Nanobody variants against zebrafish band 4.1-like protein 4

The target was band 4.1-like protein 4 (epb41l4a) from Danio rerio, possibly a single domain of it. The site combined a helix and neighbouring strands near the end of the chain with a loop from much earlier in the sequence.

Target sequence: FYCEVLLLDESKLILTTQQQGIKKSTRGSVVLDYVFSHVNLAETEYFGVRYCDRSHQTFWLDPSKTLAEHKDLIATGPPYTLYFGVKFYAEDPGKLKEEITRYQFFLQVKQDVLQGRLPCAFNISAQLAALAIQSELGDYDPYKHTAGYVSEYRFVPDQKEDLEDSIEQIHKTLLGQVPAEAENNYLAIAKTLEMYGVDLHPVFGEKQAEYFLGLTPVGVVVYKNKTQVGKYFWPRITKVYFKETQFELRVLGRDCNETSFFFDAASKTACKNLWKCCVEHHTFFRMPE

Starting nanobody: ELQLVESGGGLVQAGGSLTVSCAASGFTFSDYAMGWSRQAPGKERELVAMITSQWSTLAADTVEGRFTISRDNAKNTLYLQMNSLKPEDTAMYYCVAGVMGTYQINPEEYDYWGQGTQVTVSG

Computed backbone of the complex, before any changes:
Amino acid sequence: FYCEVLLLDESKLILTTQQQGIKKSTRGSVVLDYVFSHVNLAETEYFGVRYCDRSHQTFWLDPSKTLAEHKDLIATGPPYTLYFGVKFYAEDPGKLKEEITRYQFFLQVKQDVLQGRLPCAFNISAQLAALAIQSELGDYDPYKHTAGYVSEYRFVPDQKEDLEDSIEQIHKTLLGQVPAEAENNYLAIAKTLEMYGVDLHPVFGEKQAEYFLGLTPVGVVVYKNKTQVGKYFWPRITKVYFKETQFELRVLGRDCNETSFFFDAASKTACKNLWKCCVEHHTFFRMPE
Amino acid sequence: ELQLVESGGGLVQAGGSLTVSCAASGFTFSDYAMGWSRQAPGKERELVAMITSQWSTLAADTVEGRFTISRDNAKNTLYLQMNSLKPEDTAMYYCVAGVMGTYQINPEEYDYWGQGTQVTVSG
Repeated sequence: FYCEVLLLDESKLILTTQQQGIKKSTRGSVVLDYVFSHVNLAETEYFGVRYCDRSHQTFWLDPSKTLAEHKDLIATGPPYTLYFGVKFYAEDPGKLKEEITRYQFFLQVKQDVLQGRLPCAFNISAQLAALAIQSELGDYDPYKHTAGYVSEYRFVPDQKEDLEDSIEQIHKTLLGQVPAEAENNYLAIAKTLEMYGVDLHPVFGEKQAEYFLGLTPVGVVVYKNKTQVGKYFWPRITKVYFKETQFELRVLGRDCNETSFFFDAASKTACKNLWKCCVEHHTFFRMPE
Repeated sequence: ELQLVESGGGLVQAGGSLTVSCAASGFTFSDYAMGWSRQAPGKERELVAMITSQWSTLAADTVEGRFTISRDNAKNTLYLQMNSLKPEDTAMYYCVAGVMGTYQINPEEYDYWGQGTQVTVSG
């Protein structure tokens, strides 16, 4: 067994039978524990390890199953590639107890912005990128940060010169912010963005109409044509069910009447994964404070 | 076919601890969302705790912080560890499971129920 776990700082953790004793009979929890120890996390409940199948669909490694039981993972290798990341996005990352936890959230959200999963308007993009530069480079220094220095870094998918100029101007205003402050300020802005912590799953409604279900820190959001058309808070969701490709979400209305919403996933595998992710979000975010 | 058998109930003093177990047979245990429901005399059934096929759990507000649900997939066994027991916890405790693909919070909607195990908290 040979796998690479890609970490959020873009480094790799190599796990093998020879070094760690990891076999296909090893449970996912053992792999997770190696990763969590490597990154020095105590607040591990927010995090997981993902893999992609040959169809580019992503799945969370199940801590209760053996690696062999992850058949779509096993079919991709050896070698295997796993991705460490945030599984459950804290609604307020500022309330996370440890700085290392907030740092990992910062790295994840920075990646989300860079890869277009967390869209931001121009002015927000400039503020976020300036905070990221402050964290990485420290205070603006005209002897170190010569003209065009921002262009050596990527913060957003479409990073043009006018944005880079704005980033530089904001960086100059951040003098004295230490890395942890800049990272916390980054998260304080990013948590307010519509797509923060949204796990999107493509589904079909009546007449094969295309929708996305977003699993979010506050509930399930239904999107059509990039527009929110429904939002159901976790405490109001009373049943999550699937059979074959059909997915059912039952919601308790303010009138105390329950309504079921039905969607179809593209495959049985996609449907089971949607159900599993939805149940995991419900149990995590429905817990009392 | 699908069978749930509870055990471990009994008499315990207020403030004490007790673990109840549920042995499951006739299905692939790791694929089911399972839970514990209870019914006190003269009262409606109440969901106590839920556990998914992962280690994600949910507990009712009335037992939060005191009861812990867990599962051992290798032994096909569900557990409920009950600490800081109160007389109000006196009830018949039932192991419950839905059909595959089911997750719900209403205990009356579960398809499979064990016979129950009585927990009595004195004091």

Numbering ran sequentially along each chain, with no antibody scheme. At the outset, the nanobody's CDR3 made backbone hydrogen bonds to target strand residues Thr238, Val240 and Phe242, while CDR2 lay across the helix and loop. All structures and effects here were predicted, and no binding was measured. Each mutant was made from, and compared with, the best design so far, called the reference.

1. Tyrosine 103 in CDR3 was changed to threonine. The tyrosine had paired its backbone with target Val240, rested against Val240, Trp275, Val279, His282 and Thr283, and hydrogen bonded to His282. Relative to the reference, predicted binding deteriorated. The mutant had no reliable pose, perhaps because threonine was too short to bridge strand and helix.

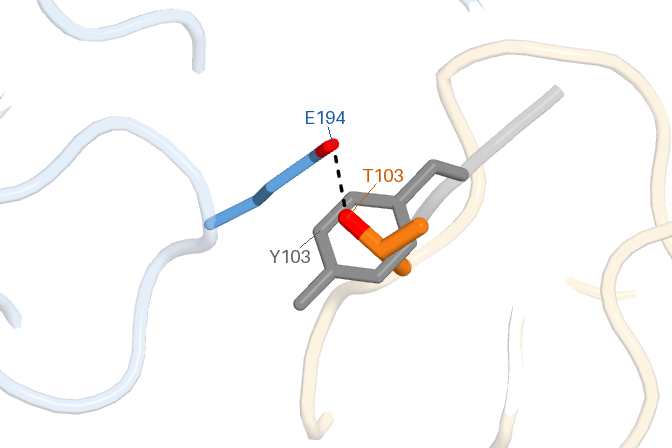
Tyrosine 103 to threonine near target Glu194, with the old binder superimposed on the new pose, the old side chain gray, the new one orange and the target blue. Throughout, dashed lines are the polar contacts of just the one model drawn; the discussion ignores those that don't recur across predictions.

2. Methionine 100 in CDR3, which grazed target Tyr241 and Phe242, was changed to phenylalanine. Once this mutation was made, the modelled interaction was undermined. The nanobody could not be placed with confidence; a rigid ring may have fitted less easily than flexible methionine.

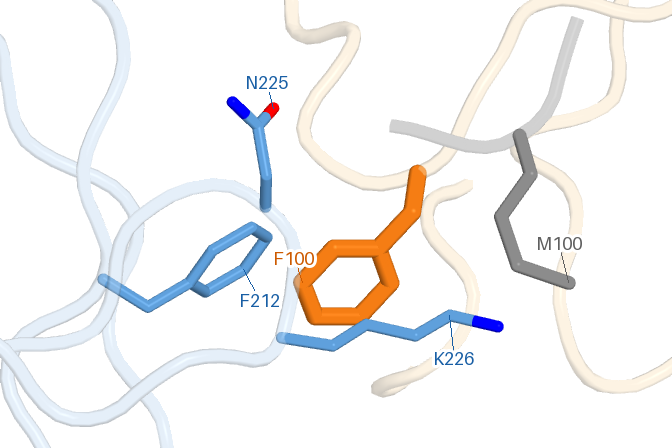
Methionine 100 to phenylalanine, superimposed, with target Phe212, Asn225 and Lys226.

3. Tryptophan 55 in CDR2, which lay against target Ser29, Pro63 and Ser64, was changed to leucine. Predicted binding rose sharply, and this mutant became the reference. Leucine only brushed Ser64, but binder Gln54 gained a hydrogen bond to target Lys65 and, with binder Thr52, settled against Trp275. Some contacts were lost, including the backbone bond from binder Gly101 to Phe242. Removing the bulky ring probably let CDR2 seat better.

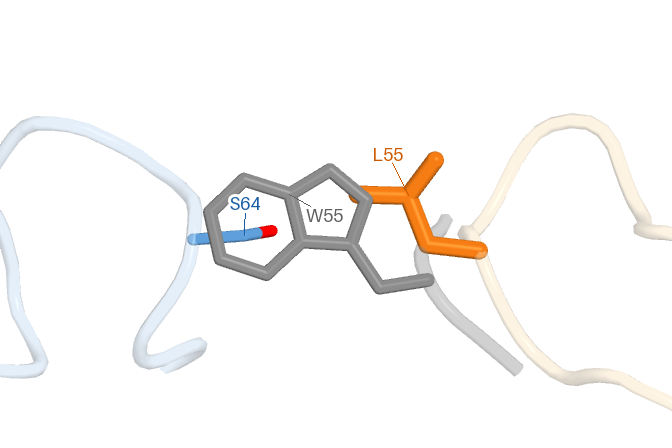
Tryptophan 55 to leucine, superimposed, with target Ser64.

4. Leucine 58 in CDR2, which leaned on target Arg286, was changed to lysine. Against the reference, computed binding deteriorated greatly. No dependable pose emerged, though a positive charge beside the arginine was a plausible cause.

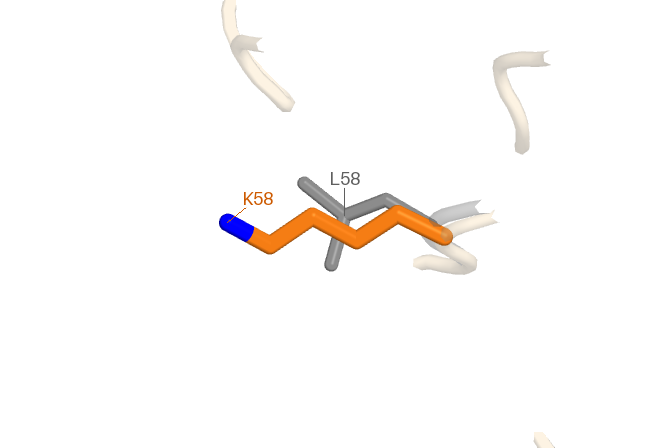
Leucine 58 to lysine, superimposed on the new pose.

5. Threonine 57 was changed to phenylalanine, and tyrosine 103 to methionine. The threonine's backbone had bonded to target Thr283, while the tyrosine touched Val240 and Val279 and hydrogen bonded to His282 and Thr283. With both mutations made, the predicted interaction was severely undermined. The pose was uncertain. Methionine lacked the tyrosine's ring and hydroxyl, but either mutation could have been responsible.

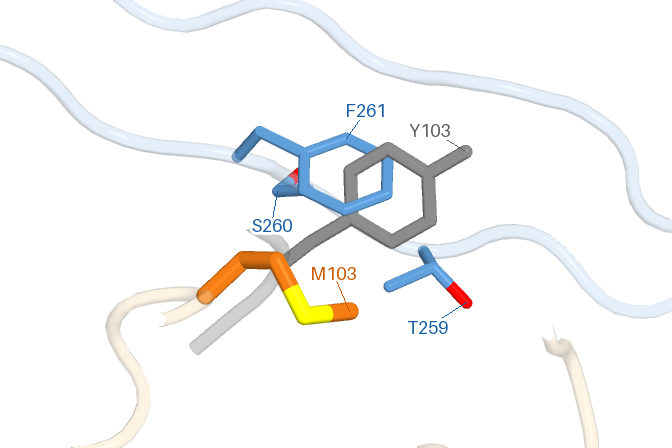
Tyrosine 103 to methionine, superimposed, with target Thr259, Ser260 and Phe261.

6. Threonine 102 in CDR3, in light contact with target Val240, Tyr241 and Trp275, was changed to phenylalanine. Expected binding dropped steeply. There was no trustworthy pose to inspect, but the space between strand and helix may have been too tight for a ring here.

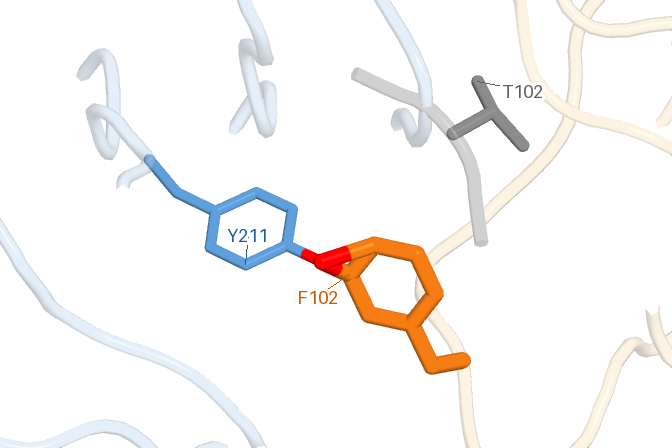
Threonine 102 to phenylalanine, superimposed, with target Tyr211.

7. Glutamine 54 was changed to glutamate, and asparagine 106 to histidine. The glutamine had bonded to target Lys65 and rested on Trp275; the asparagine had no consistent partner. Relative to the reference, predicted binding improved, and both mutations were carried forward. Glu54 formed salt bridges with target Lys65, Lys272 and Lys276, apparently outweighing the like charge of nearby Asp62. His106 lay against target Glu258 and hydrogen bonded to it, so either mutation, or both, could have helped.

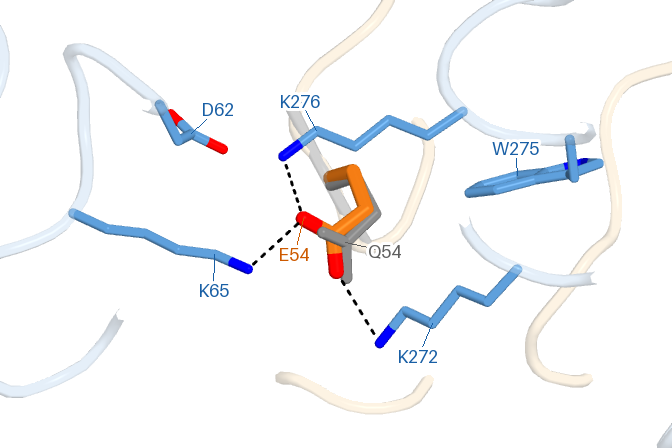
Glutamine 54 to glutamate, with target Asp62, Lys65, Lys272, Trp275 and Lys276.

8. Glutamate 54, the partner of those target lysines, was changed to tryptophan. Once it was replaced, the computed interaction was weakened. Tryptophan lay against the same lysines and Trp275 and hydrogen bonded to target Asp62, but the salt bridges were gone. This basic patch seemed to prefer charge to bulk.

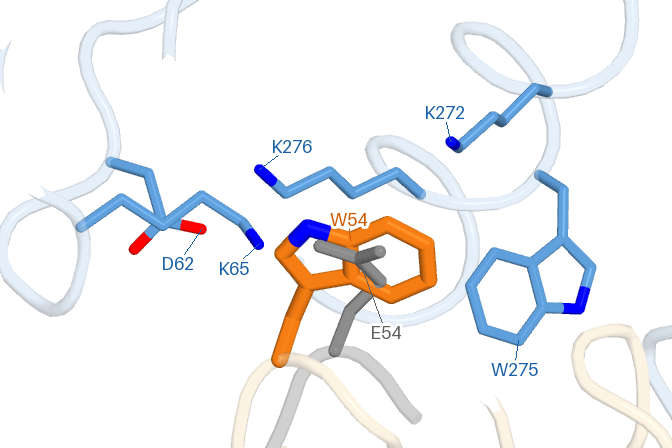
Glutamate 54 to tryptophan, with target Asp62, Lys65, Lys272, Trp275 and Lys276.

9. Glutamate 109 in CDR3, which formed salt bridges with target Lys239 and Arg250, was changed to methionine. Predicted binding dropped heavily. No convincing pose remained, suggesting that those charge pairs had helped anchor CDR3 on the strands.

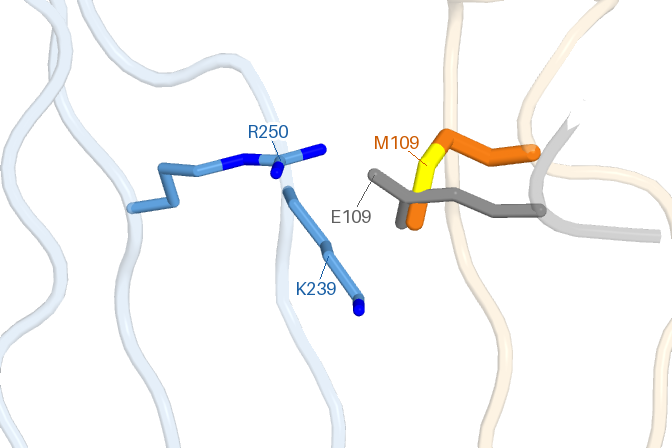
Glutamate 109 to methionine, with target Lys239 and Arg250.

10. Methionine 100 was changed to tyrosine, and glutamate 109 to proline. The methionine had rested on target Phe242, and the glutamate had paired with Lys239 and Arg250. Compared with the reference, modelled binding deteriorated greatly, and the placement was unreliable. Losing the acid was probably enough, given the previous mutant, although the ring or proline's constrained backbone may have contributed.

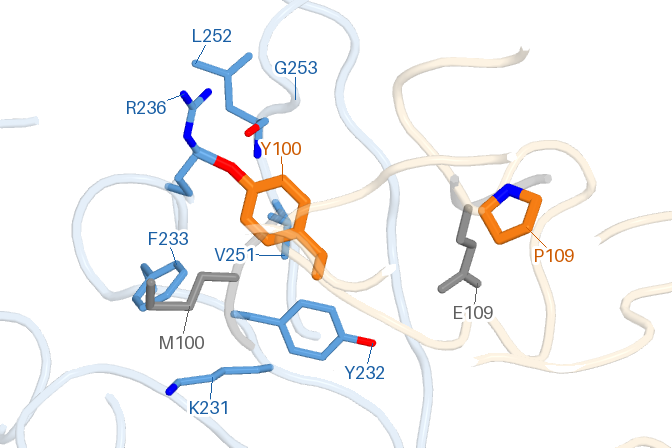
Methionine 100 to tyrosine and glutamate 109 to proline, superimposed, with target residues including Tyr232, Phe233, Arg236 and Leu252.

11. Methionine 100 and tyrosine 103 were both changed to glutamine. The first had touched target Phe242, and the second had spanned from Val240 to Val279, His282 and Thr283. After these mutations, the predicted interaction was badly undermined. No pose was well defined. Flexible amides presumably replaced the hydrophobic packing poorly, though their effects could not be separated.

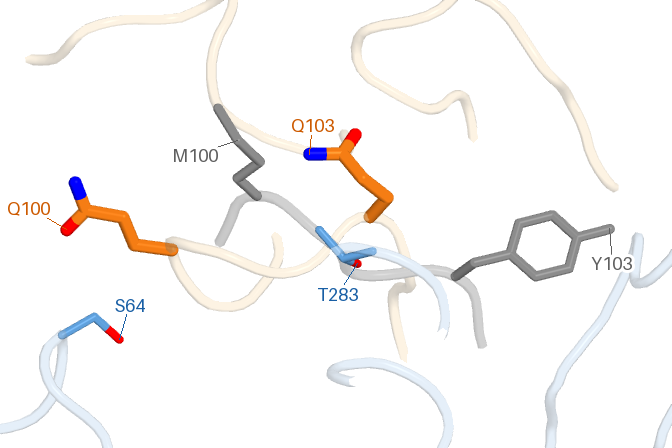
Methionine 100 and tyrosine 103 to glutamine, superimposed, with target Ser64 and Thr283.

12. Alanine 59 was changed to tyrosine, methionine 100 to glutamate, and glutamine 104 to threonine. The old residues had, respectively, skimmed target Arg286, rested on Phe242 and lain against Lys239. Computed binding rose slightly, making this the reference. Glu100 kept the Phe242 contact and added a salt bridge to target Lys272. Thr104 stayed on Lys239 and bonded to the backbone of target Thr238. Target Arg286 bonded to the backbone of binder Tyr59 and paired with framework Asp61. The added polar contacts may explain the small gain, which could not be assigned to one mutation.

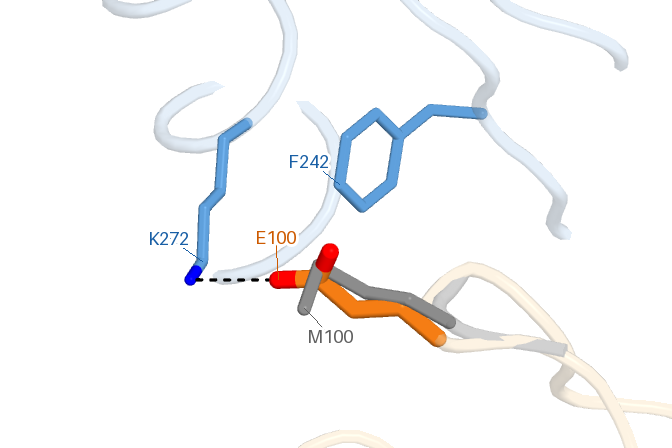
Methionine 100 to glutamate, with target Phe242 and Lys272.

13. Tyrosine 59 was changed to serine, and tyrosine 103 to valine. The former's backbone had bonded to target Arg286, while the latter linked Val240 to the helix. Relative to the reference, predicted binding deteriorated sharply. Both backbone bonds survived, and valine touched target Val240, Trp275 and Val279, but it missed His282 and Thr283. That loss was a likely cause, although binder Asp61 also lost its salt bridge and the serine could not be excluded.

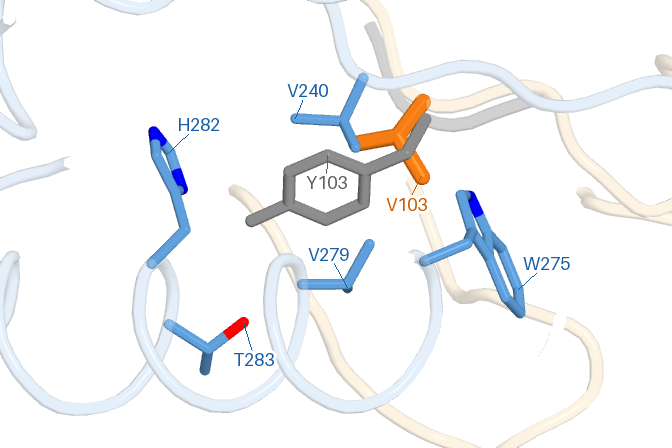
Tyrosine 103 to valine, with target Val240, Trp275, Val279, His282 and Thr283.

14. Glutamate 54 was changed to aspartate, serine 56 to tryptophan, and leucine 58 to isoleucine. The glutamate had engaged the target lysines, while the other two only grazed the helix. Once these mutations were made, the modelled interaction was greatly weakened. The pose shifted, with Trp56 and Ile58 lying on the helix around target Val279 and Glu280. Asp54 paired with Lys65 and Lys272 but not Lys276, and binder Asp61, Val99 and Glu100 lost their contacts with Arg286, Tyr241 and Phe242, respectively. The new packing may have displaced better contacts, though no single mutation could be blamed.

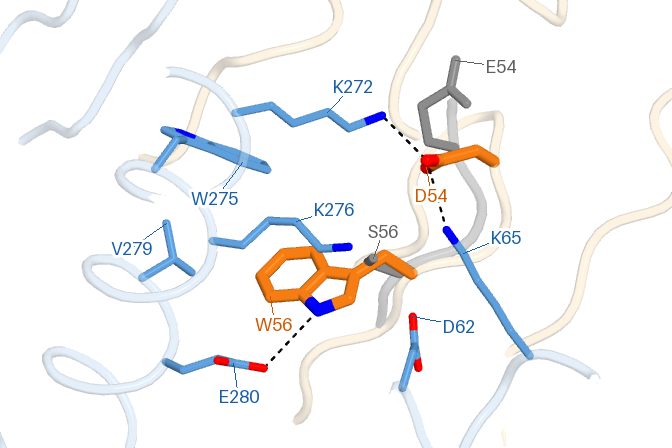
Glutamate 54 to aspartate and serine 56 to tryptophan, superimposed, with target residues including Lys65, Lys272, Trp275, Lys276 and Glu280.

The best design was mutant 12, predicted to bind far better than the start. It carried Glu54, Leu55, Tyr59, Glu100, Thr104 and His106.

Final nanobody: ELQLVESGGGLVQAGGSLTVSCAASGFTFSDYAMGWSRQAPGKERELVAMITSELSTLYADTVEGRFTISRDNAKNTLYLQMNSLKPEDTAMYYCVAGVEGTYTIHPEEYDYWGQGTQVTVSG

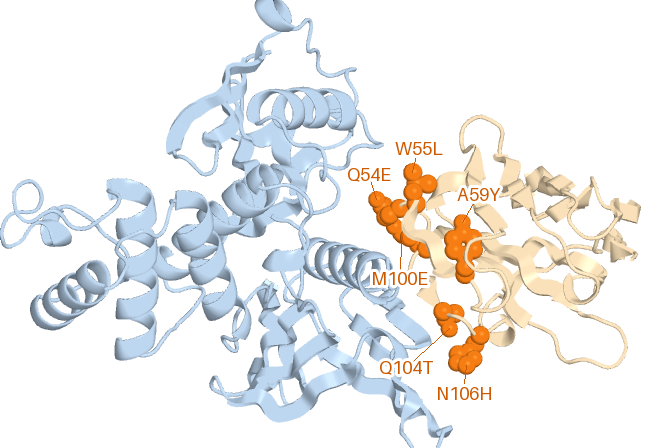
The final complex, with the target pale blue, the nanobody pale orange and its mutated side chains as orange spheres.

The predictions favored a CDR3 paired with the target strand through the backbone of binder positions 101, 103 and 105, with tyrosine at 103 reaching target His282 and Thr283. They favored glutamate at binder 109 for Lys239 and Arg250, glutamate at 54 for the lysine patch, and leucine over tryptophan at 55. Binder Tyr59, Glu100, Thr104 and His106 were supported only in combinations. The predictions argued against removing the acids at 54 or 109, replacing Tyr103, placing phenylalanine at 100 or 102, or setting lysine at 58 beside target Arg286.